The binder covered an exposed β-strand of its target, an ACT domain-containing protein from Eubacteriales, together with the face of a neighboring helix. Such a surface offers backbone groups that can pair with another strand, and nonpolar side chains that a partner can bury. The structures and binding effects described here, however plausible, were all computed and not measured.

Target sequence: MVPNKYYLIRSDVLPEVFHKVINVKQLVDREDGLSINEACKRAKISRSAYYKYRDSVRLVQLENGCTLSIILELENLDNIAFRCVNAVNNAGSRVQSFQVSDTQLGNKYALITAETSSDEASVAELRNKLQQVRGVKNVTILR

Starting binder, a miniprotein of 63 residues: DLYYSLRFHPDGTINVEIRDSEGRTVRARLRKEDGKVVVEFDKPPNPEVARFALELARELLLR

Backbone model:
Amino acid sequence: MVPNKYYLIRSDVLPEVFHKVINVKQLVDREDGLSINEACKRAKISRSAYYKYRDSVRLVQLENGCTLSIILELENLDNIAFRCVNAVNNAGSRVQSFQVSDTQLGNKYALITAETSSDEASVAELRNKLQQVRGVKNVTILR
Amino acid sequence: DLYYSLRFHPDGTINVEIRDSEGRTVRARLRKEDGKVVVEFDKPPNPEVARFALELARELLLR
């Protein structure tokens, strides 16, 4: 049995049909309830072509983003991992680790490491999204 | 309350370490396989830890 081979191909030399496949995936991922049929119409690709390539083509980001350490002061722990991971993803960053801990003084904290762009706007968006999470009292980003 | 740490790996698996109310640490690996979550513990968990890890896997890997 021969395993599948995969190649990394620069987007600027990739045939247009594969860009359209990626666009369909992104549209469906971003919009709740959007049908594959409607997404394919927007991306100008047939359903048959989309399904032919769907599982064989994906976007790979090769960024060397910076890693930030983030301390959250917490009021409660209900579903906090899920809510914080969502907030980080919605800010365009990626969580590497999430740890909930308790201090000797009884305060509840989370420590997050996340990959993000180092620019000031990206850091500000990350802080803003995390501050809006229910149960988060304070956000401290360590650079 | 259960205290825990998560490490997210590029292949989509999540390593979790959970500390129960008695201070014991249980480690698990969370992954998605064929549209279902799989949770593998390093030692038998108590029911509270098992349920927590399963719910965590469902929330992080199926949503």

In the starting model, the binder's first strand lay along the target strand, with binder Y4, L6 and F8 making backbone hydrogen bonds to target V100, F98 and Q96, respectively. Y4 and L6 rested against target F98, and F8 against target V85 and V95. At the end of the binder's helix, E59, L60 and the terminal R63 gathered around target F82. Each variant was built on, and compared with, the best design so far, called the working design.

In simulations of the complex, the E59Q variant was predicted to bind more favorably than the starting design. Binder E59 had leaned on target F82; glutamine kept that contact and also met target N79, forming a hydrogen bond. An amide can donate hydrogen bonds as well as accept them, and it costs less to remove from water than a carboxylate, which may have suited this uncharged patch. E59Q entered the working design.

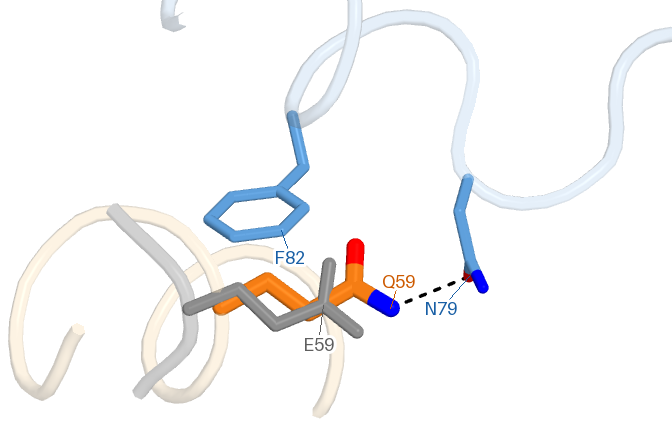
Binder replacement E59Q, with the old side chain in gray, the new one in orange, and target N79 and F82 in blue. Throughout, dashed lines are the polar contacts of just the one model drawn; the text follows the consensus of the predictions, so the two can differ.

For L6M/L60V, the computed verdict was much worse binding. Binder L6 had lain against target F98, and L60 against target F82 and V85, but the variant could not be placed reliably on the target. Flexible methionine or shorter valine may have fitted these nonpolar surfaces poorly, although their effects could not be separated. Both leucines stayed.

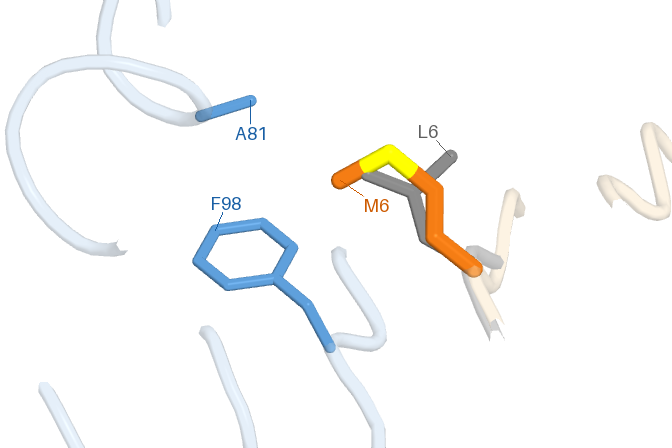
Binder replacement L6M beside target A81 and F98.

With P10R/E55T, the modelled association seemed to improve. In a binder loop, P10 had only grazed target R94. Arginine lay against R94, despite their like charges, and formed a salt bridge with target E115. Binder position 55 made no lasting contact before or after, while binder R63 gained a hydrogen bond to target N86. The salt bridge was an attractive explanation, but neither replacement was tested alone. Both were carried forward.

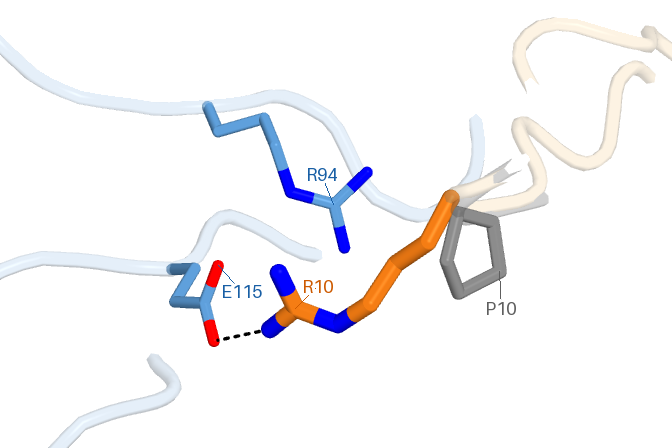
Binder replacement P10R near target R94 and E115, with the old binder superimposed on the new pose.

Y4I/F8I was predicted to be far looser than the working design. Binder Y4 had covered target A81, F98 and V100, and F8 had covered target V85, V95 and Q96. No dependable arrangement of the complex emerged with the isoleucines. They are hydrophobic and well suited to strands, but perhaps lacked the reach of one or both rings. The pair was discarded.

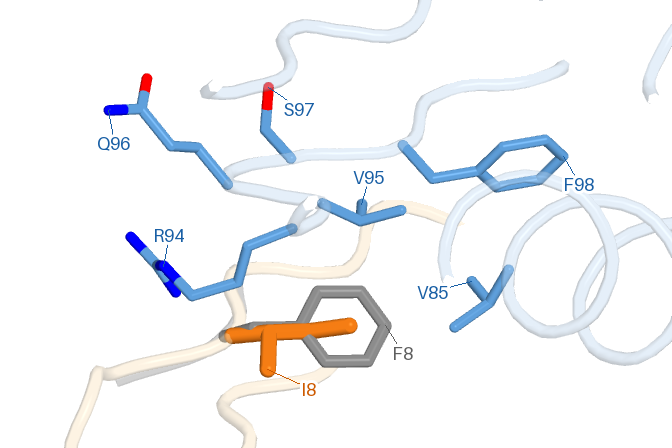
Binder replacement F8I among target V85, V95, Q96 and their neighbors.

Y3V/F8M was a predicted loss for binding. Binder position 3 only brushed the target strand, whether as tyrosine or valine. M8 kept the contacts with target V85 and V95 and the backbone pairing with Q96, and added a backbone hydrogen bond to R94, but no longer packed against Q96. Binder R63 also lost its bond to target N86. Methionine may have filled the site less fully, though Y3V could have contributed, and neither was kept.

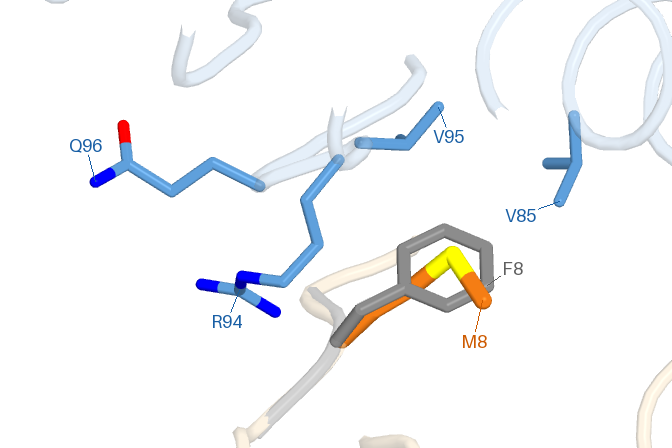
Binder replacement F8M with target V85, R94, V95 and Q96, the old binder overlaid on the new pose.

With L6V/R7H, the binder was expected to bind much less tightly. Binder V6 preserved the backbone hydrogen bond to target F98 but lost leucine's packing against it. H7 exchanged arginine's salt bridge with target D29 for a hydrogen bond to the backbone of target Q96, and the bond from binder R63 to target N86 disappeared. Strand pairing alone was apparently not enough, though the loss could not be assigned to either replacement. L6 and R7 remained.

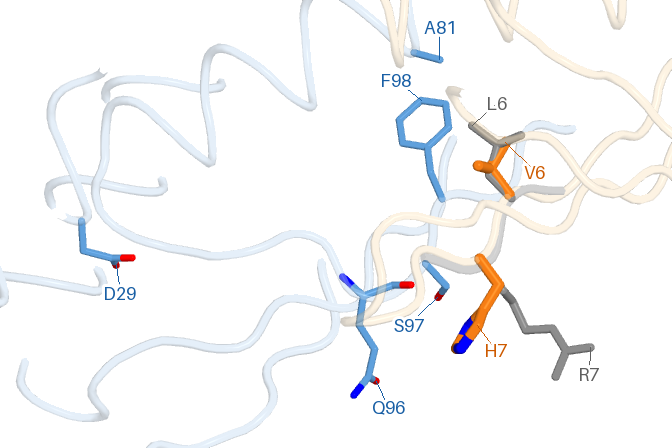
Binder replacements L6V/R7H with target D29, Q96 and F98.

The R10N/Q59I variant was computed to bind far less favorably than the working design. It removed both the charge that had paired with target E115 and the amide that had bonded to target N79. Either loss could have mattered, but the modelled complex was too uncertain to show what the new side chains did. The variant was set aside.

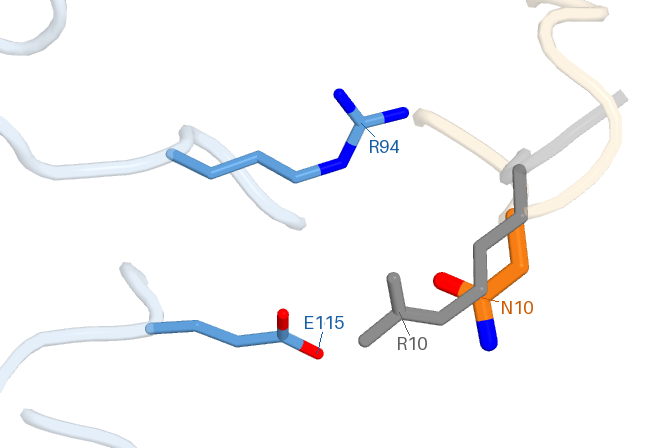
Binder replacement R10N beside target R94 and E115.

The computed verdict on Y3N was worse binding. Binder Y3 had made only glancing contact with target Q99, V100 and S101, whereas asparagine hydrogen-bonded to the backbone of target D102. Meanwhile, binder D1 came close to the like charge of D102, and binder R63 lost its bond to target N86. Asparagine is generally a poorer strand former than tyrosine, which may have outweighed the new hydrogen bond. Tyrosine stayed.

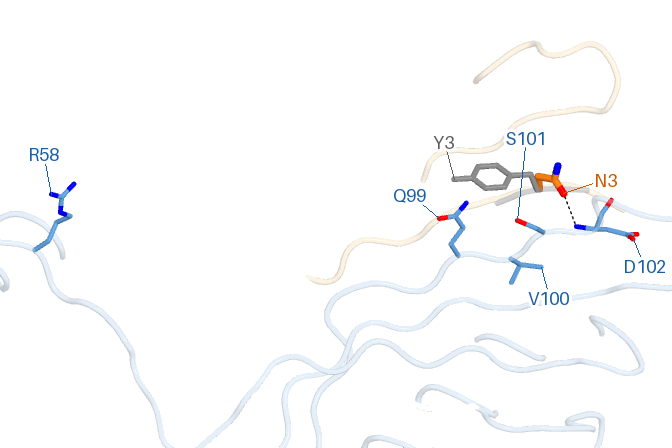
Binder replacement Y3N along target Q99, V100, S101 and D102.

With Y4H, the predicted association seemed to deteriorate sharply. Binder H4 still paired with the backbone of target V100 and lay against that residue, but the contacts that tyrosine had made with target A81 and F98 were gone. Because this replacement came alone, it pointed directly to the side chain at position 4. The smaller, more polar histidine ring probably could not span the nonpolar surface between the target's strand and helix. Y4 was retained.

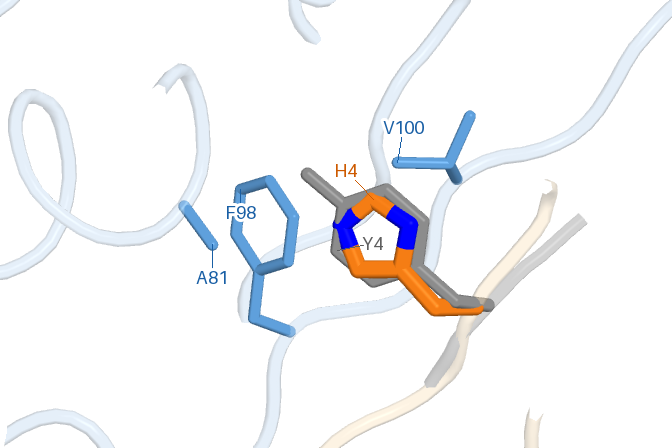
Binder replacement Y4H with target A81, F98 and V100, the old binder superimposed on the new pose.

D1L/L2I was flagged as probably indistinguishable from the working design in predicted binding. Binder D1 had touched target T103 and bonded to the backbone of Q104, while leucine found no steady partner. Binder I2 kept the backbone pairing with target D102, an interaction that needs no particular side chain. The bond from binder R63 to target N86 was again lost, here without evident net cost, which weakened it as an explanation for earlier losses. The working design was unchanged.

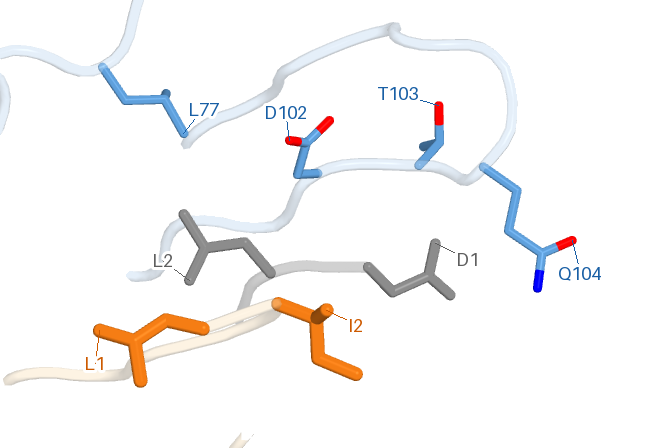
Binder replacements D1L/L2I near target D102, T103 and Q104.

Y3H was predicted to be binding-neutral. Where binder Y3 had skimmed the target strand, histidine settled against target S101 and formed a hydrogen bond with it. A bond at an exposed site often just replaces one to water, which may be why nothing was gained. The same exchange of rings that had been so costly at binder position 4 was tolerated here, a reminder that consecutive side chains on a strand point in opposite directions. Y3H was not adopted.

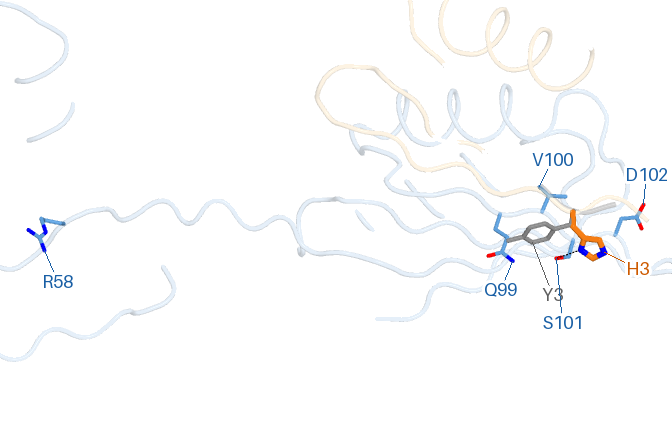
Binder replacement Y3H beside target Q99, V100, S101 and D102.

With Y3T, the binder was expected to bind about as tightly as before. Threonine, like tyrosine, made only light contact, in its case with target V100, S101 and D102. Binder D1 again approached the negative charge of target D102, so that approach alone was unlikely to explain the result with Y3N. Threonine is small and polar like asparagine but sits more readily in a strand, which may have made the difference. The working design kept Y3.

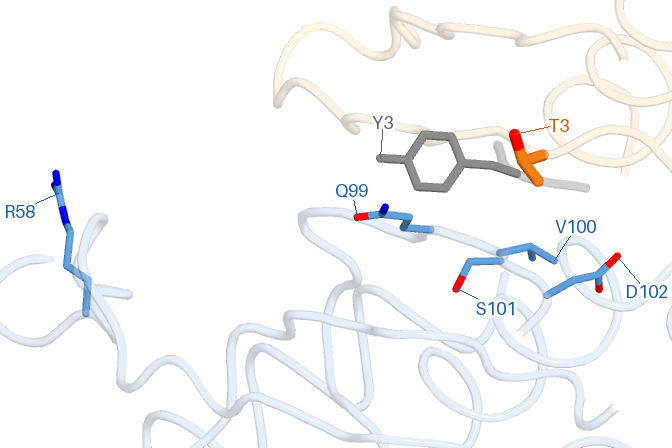
Binder replacement Y3T alongside target V100, S101 and D102.

In the modelled complex, the R63N variant was predicted to bind more favorably than the working design. At the binder's C-terminus, asparagine kept arginine's contact with target F82 and gave up the hydrogen bond to target N86. These contacts did not explain the gain, although they again suggested that the bond to N86 was dispensable. R63N was carried forward, joining P10R, E55T and E59Q.

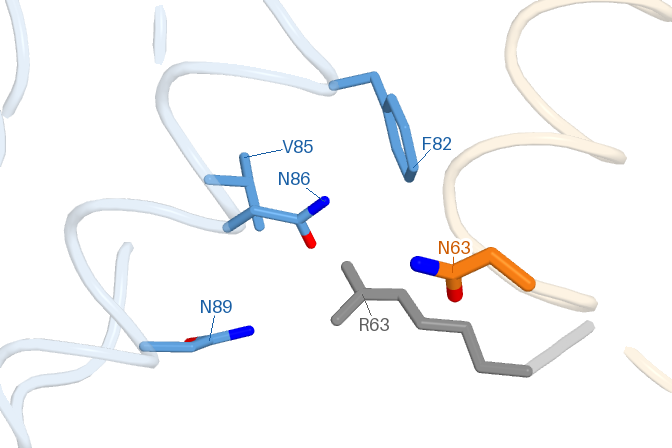
Binder replacement R63N near target F82, V85, N86 and N89.

For Y3N, now made in the design carrying N63, the computed verdict was much worse binding. In this working design, binder Y3 was more closely engaged, lying against target D55, S101 and D102 and hydrogen-bonding to the backbone of D102. Asparagine kept only the hydrogen bond, and binder D1 drew near the like charge of D102. The penalty was larger than before, plausibly because the ring now had more contact to lose. Y3 stayed.

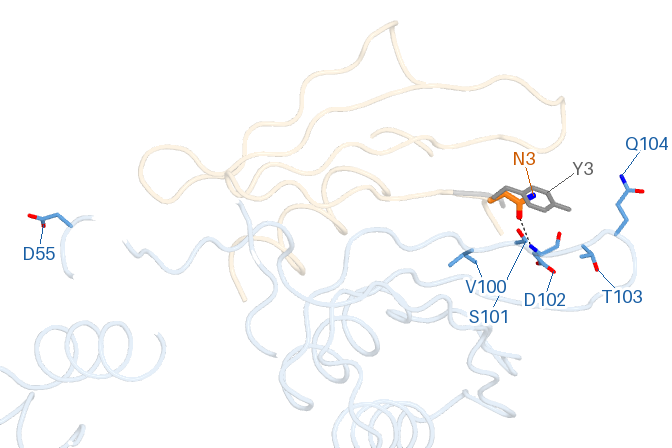
Binder replacement Y3N with target D55, S101 and D102.

With Y3N/P47E, the modelled association also seemed to deteriorate greatly. Binder N3 again bonded to the backbone of target D102 without reproducing tyrosine's packing, and binder D1 again came near that residue. Position 47, in the binder's helix, had no lasting contact with the target as either proline or glutamate. The resemblance to Y3N alone suggested that position 3 accounted for the loss and that P47E offered no real rescue. Neither replacement was kept.

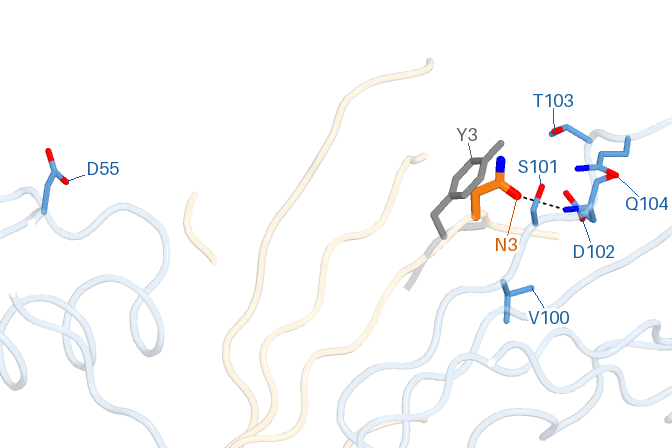
Binder replacement Y3N, from the Y3N/P47E variant, near target D55, S101 and D102.

D1S was flagged as probably looser than the working design in computed binding. Binder D1 had hydrogen-bonded to the backbone of target Q104, whereas serine merely grazed target D102. The lost bond may have contributed, but it had also been absent in D1L/L2I, which held level in an earlier background. Any value of aspartate here therefore seemed to depend on its surroundings or on what replaced it. D1 remained.

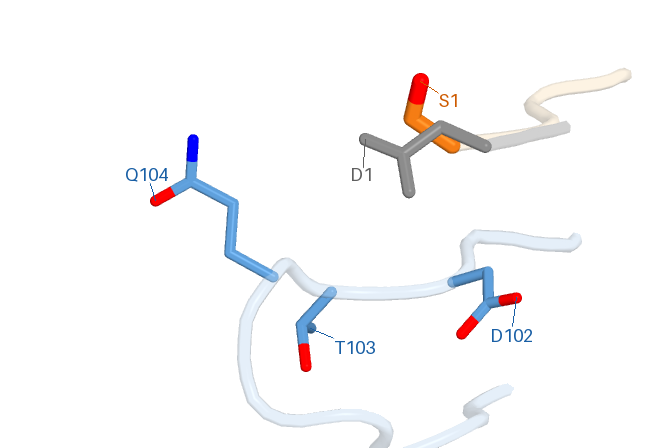
Binder replacement D1S beside target D102, T103 and Q104.

L60Y was a large predicted loss for binding. In the binder's helix, tyrosine kept leucine's contacts with target F82 and V85 and added hydrogen bonds to the backbone of target A81 and F82. Elsewhere, however, binder F8 ceased to pack against target Q96, and binder N63 came away from target F82. The bulkier side chain may have pushed its neighbors out of place, at a cost that the new bonds could not repay. Leucine was retained.

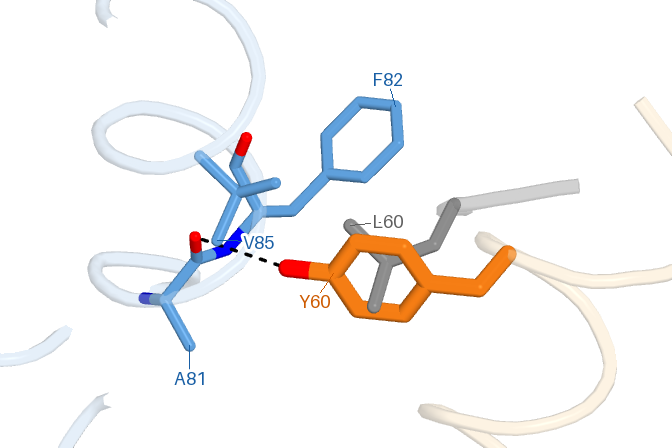
Binder replacement L60Y against target A81, F82 and V85.

With Y3N/R7T, the binder was expected to bind less tightly. Binder N3 once more kept the bond to the backbone of target D102 and lost the ring's packing. Binder T7 gave up the salt bridge with target D29 and only brushed target Q96. Even so, the loss was milder than with Y3N alone in the same background, which the lost contacts did not explain. That comparison cast doubt on the need for the salt bridge, and hinted that L6V may have mattered in L6V/R7H. The pair was not adopted.

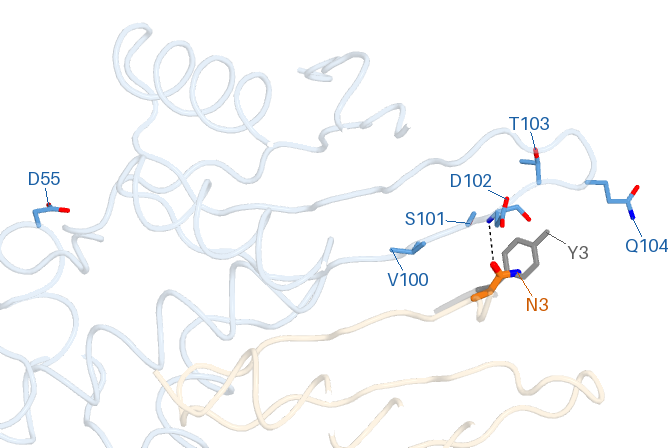
Binder replacement Y3N, from the Y3N/R7T variant, beside target D55, S101 and D102.

The best design overall carried P10R/E55T/E59Q/R63N. It was predicted to bind far better than the starting design, and its interface was modelled with confidence.

Final binder: DLYYSLRFHRDGTINVEIRDSEGRTVRARLRKEDGKVVVEFDKPPNPEVARFALTLARQLLLN

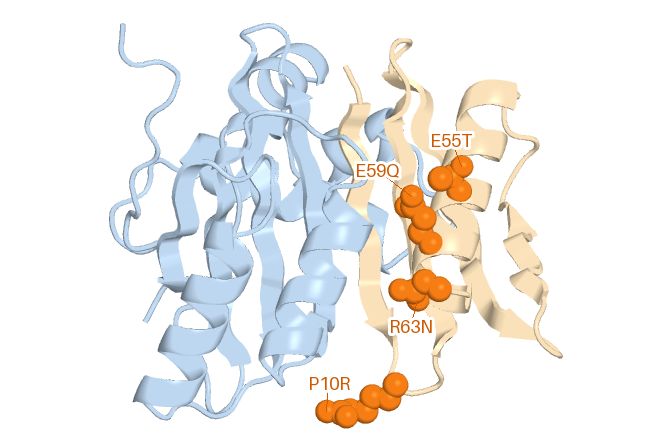
The final complex, with the target in pale blue, the binder in pale orange, and the side chains of P10R/E55T/E59Q/R63N as orange spheres.

Taken together, the predictions favored a binder strand paired with the target backbone from Q96 to V100, with large hydrophobic side chains covering the adjoining surface. These were tyrosine at binder position 4 over target A81, F98 and V100, leucine at 6 against target F98, and phenylalanine at 8 against target V85 and V95. The evidence was most direct for position 4, since 6 and 8 were changed only in pairs. On the binder's helix, the predictions favored leucine at 60 against target F82 and V85, and a neutral amide at 59 able to bond to target N79. Just beyond it, asparagine was preferred to arginine at 63.

Around this core, the favored design placed arginine at binder position 10 within reach of target E115, although that benefit was never separated from E55T. It kept aspartate at 1 and tyrosine at 3, where histidine and threonine had been tolerated in an earlier background. Binder R7 and R19 formed salt bridges with target D29 and D55, respectively, but neither was shown to be necessary. The predictions argued against asparagine at binder position 3, histidine at 4, tyrosine at 60 and serine at 1, and more generally against giving up well-fitted packing for an extra hydrogen bond.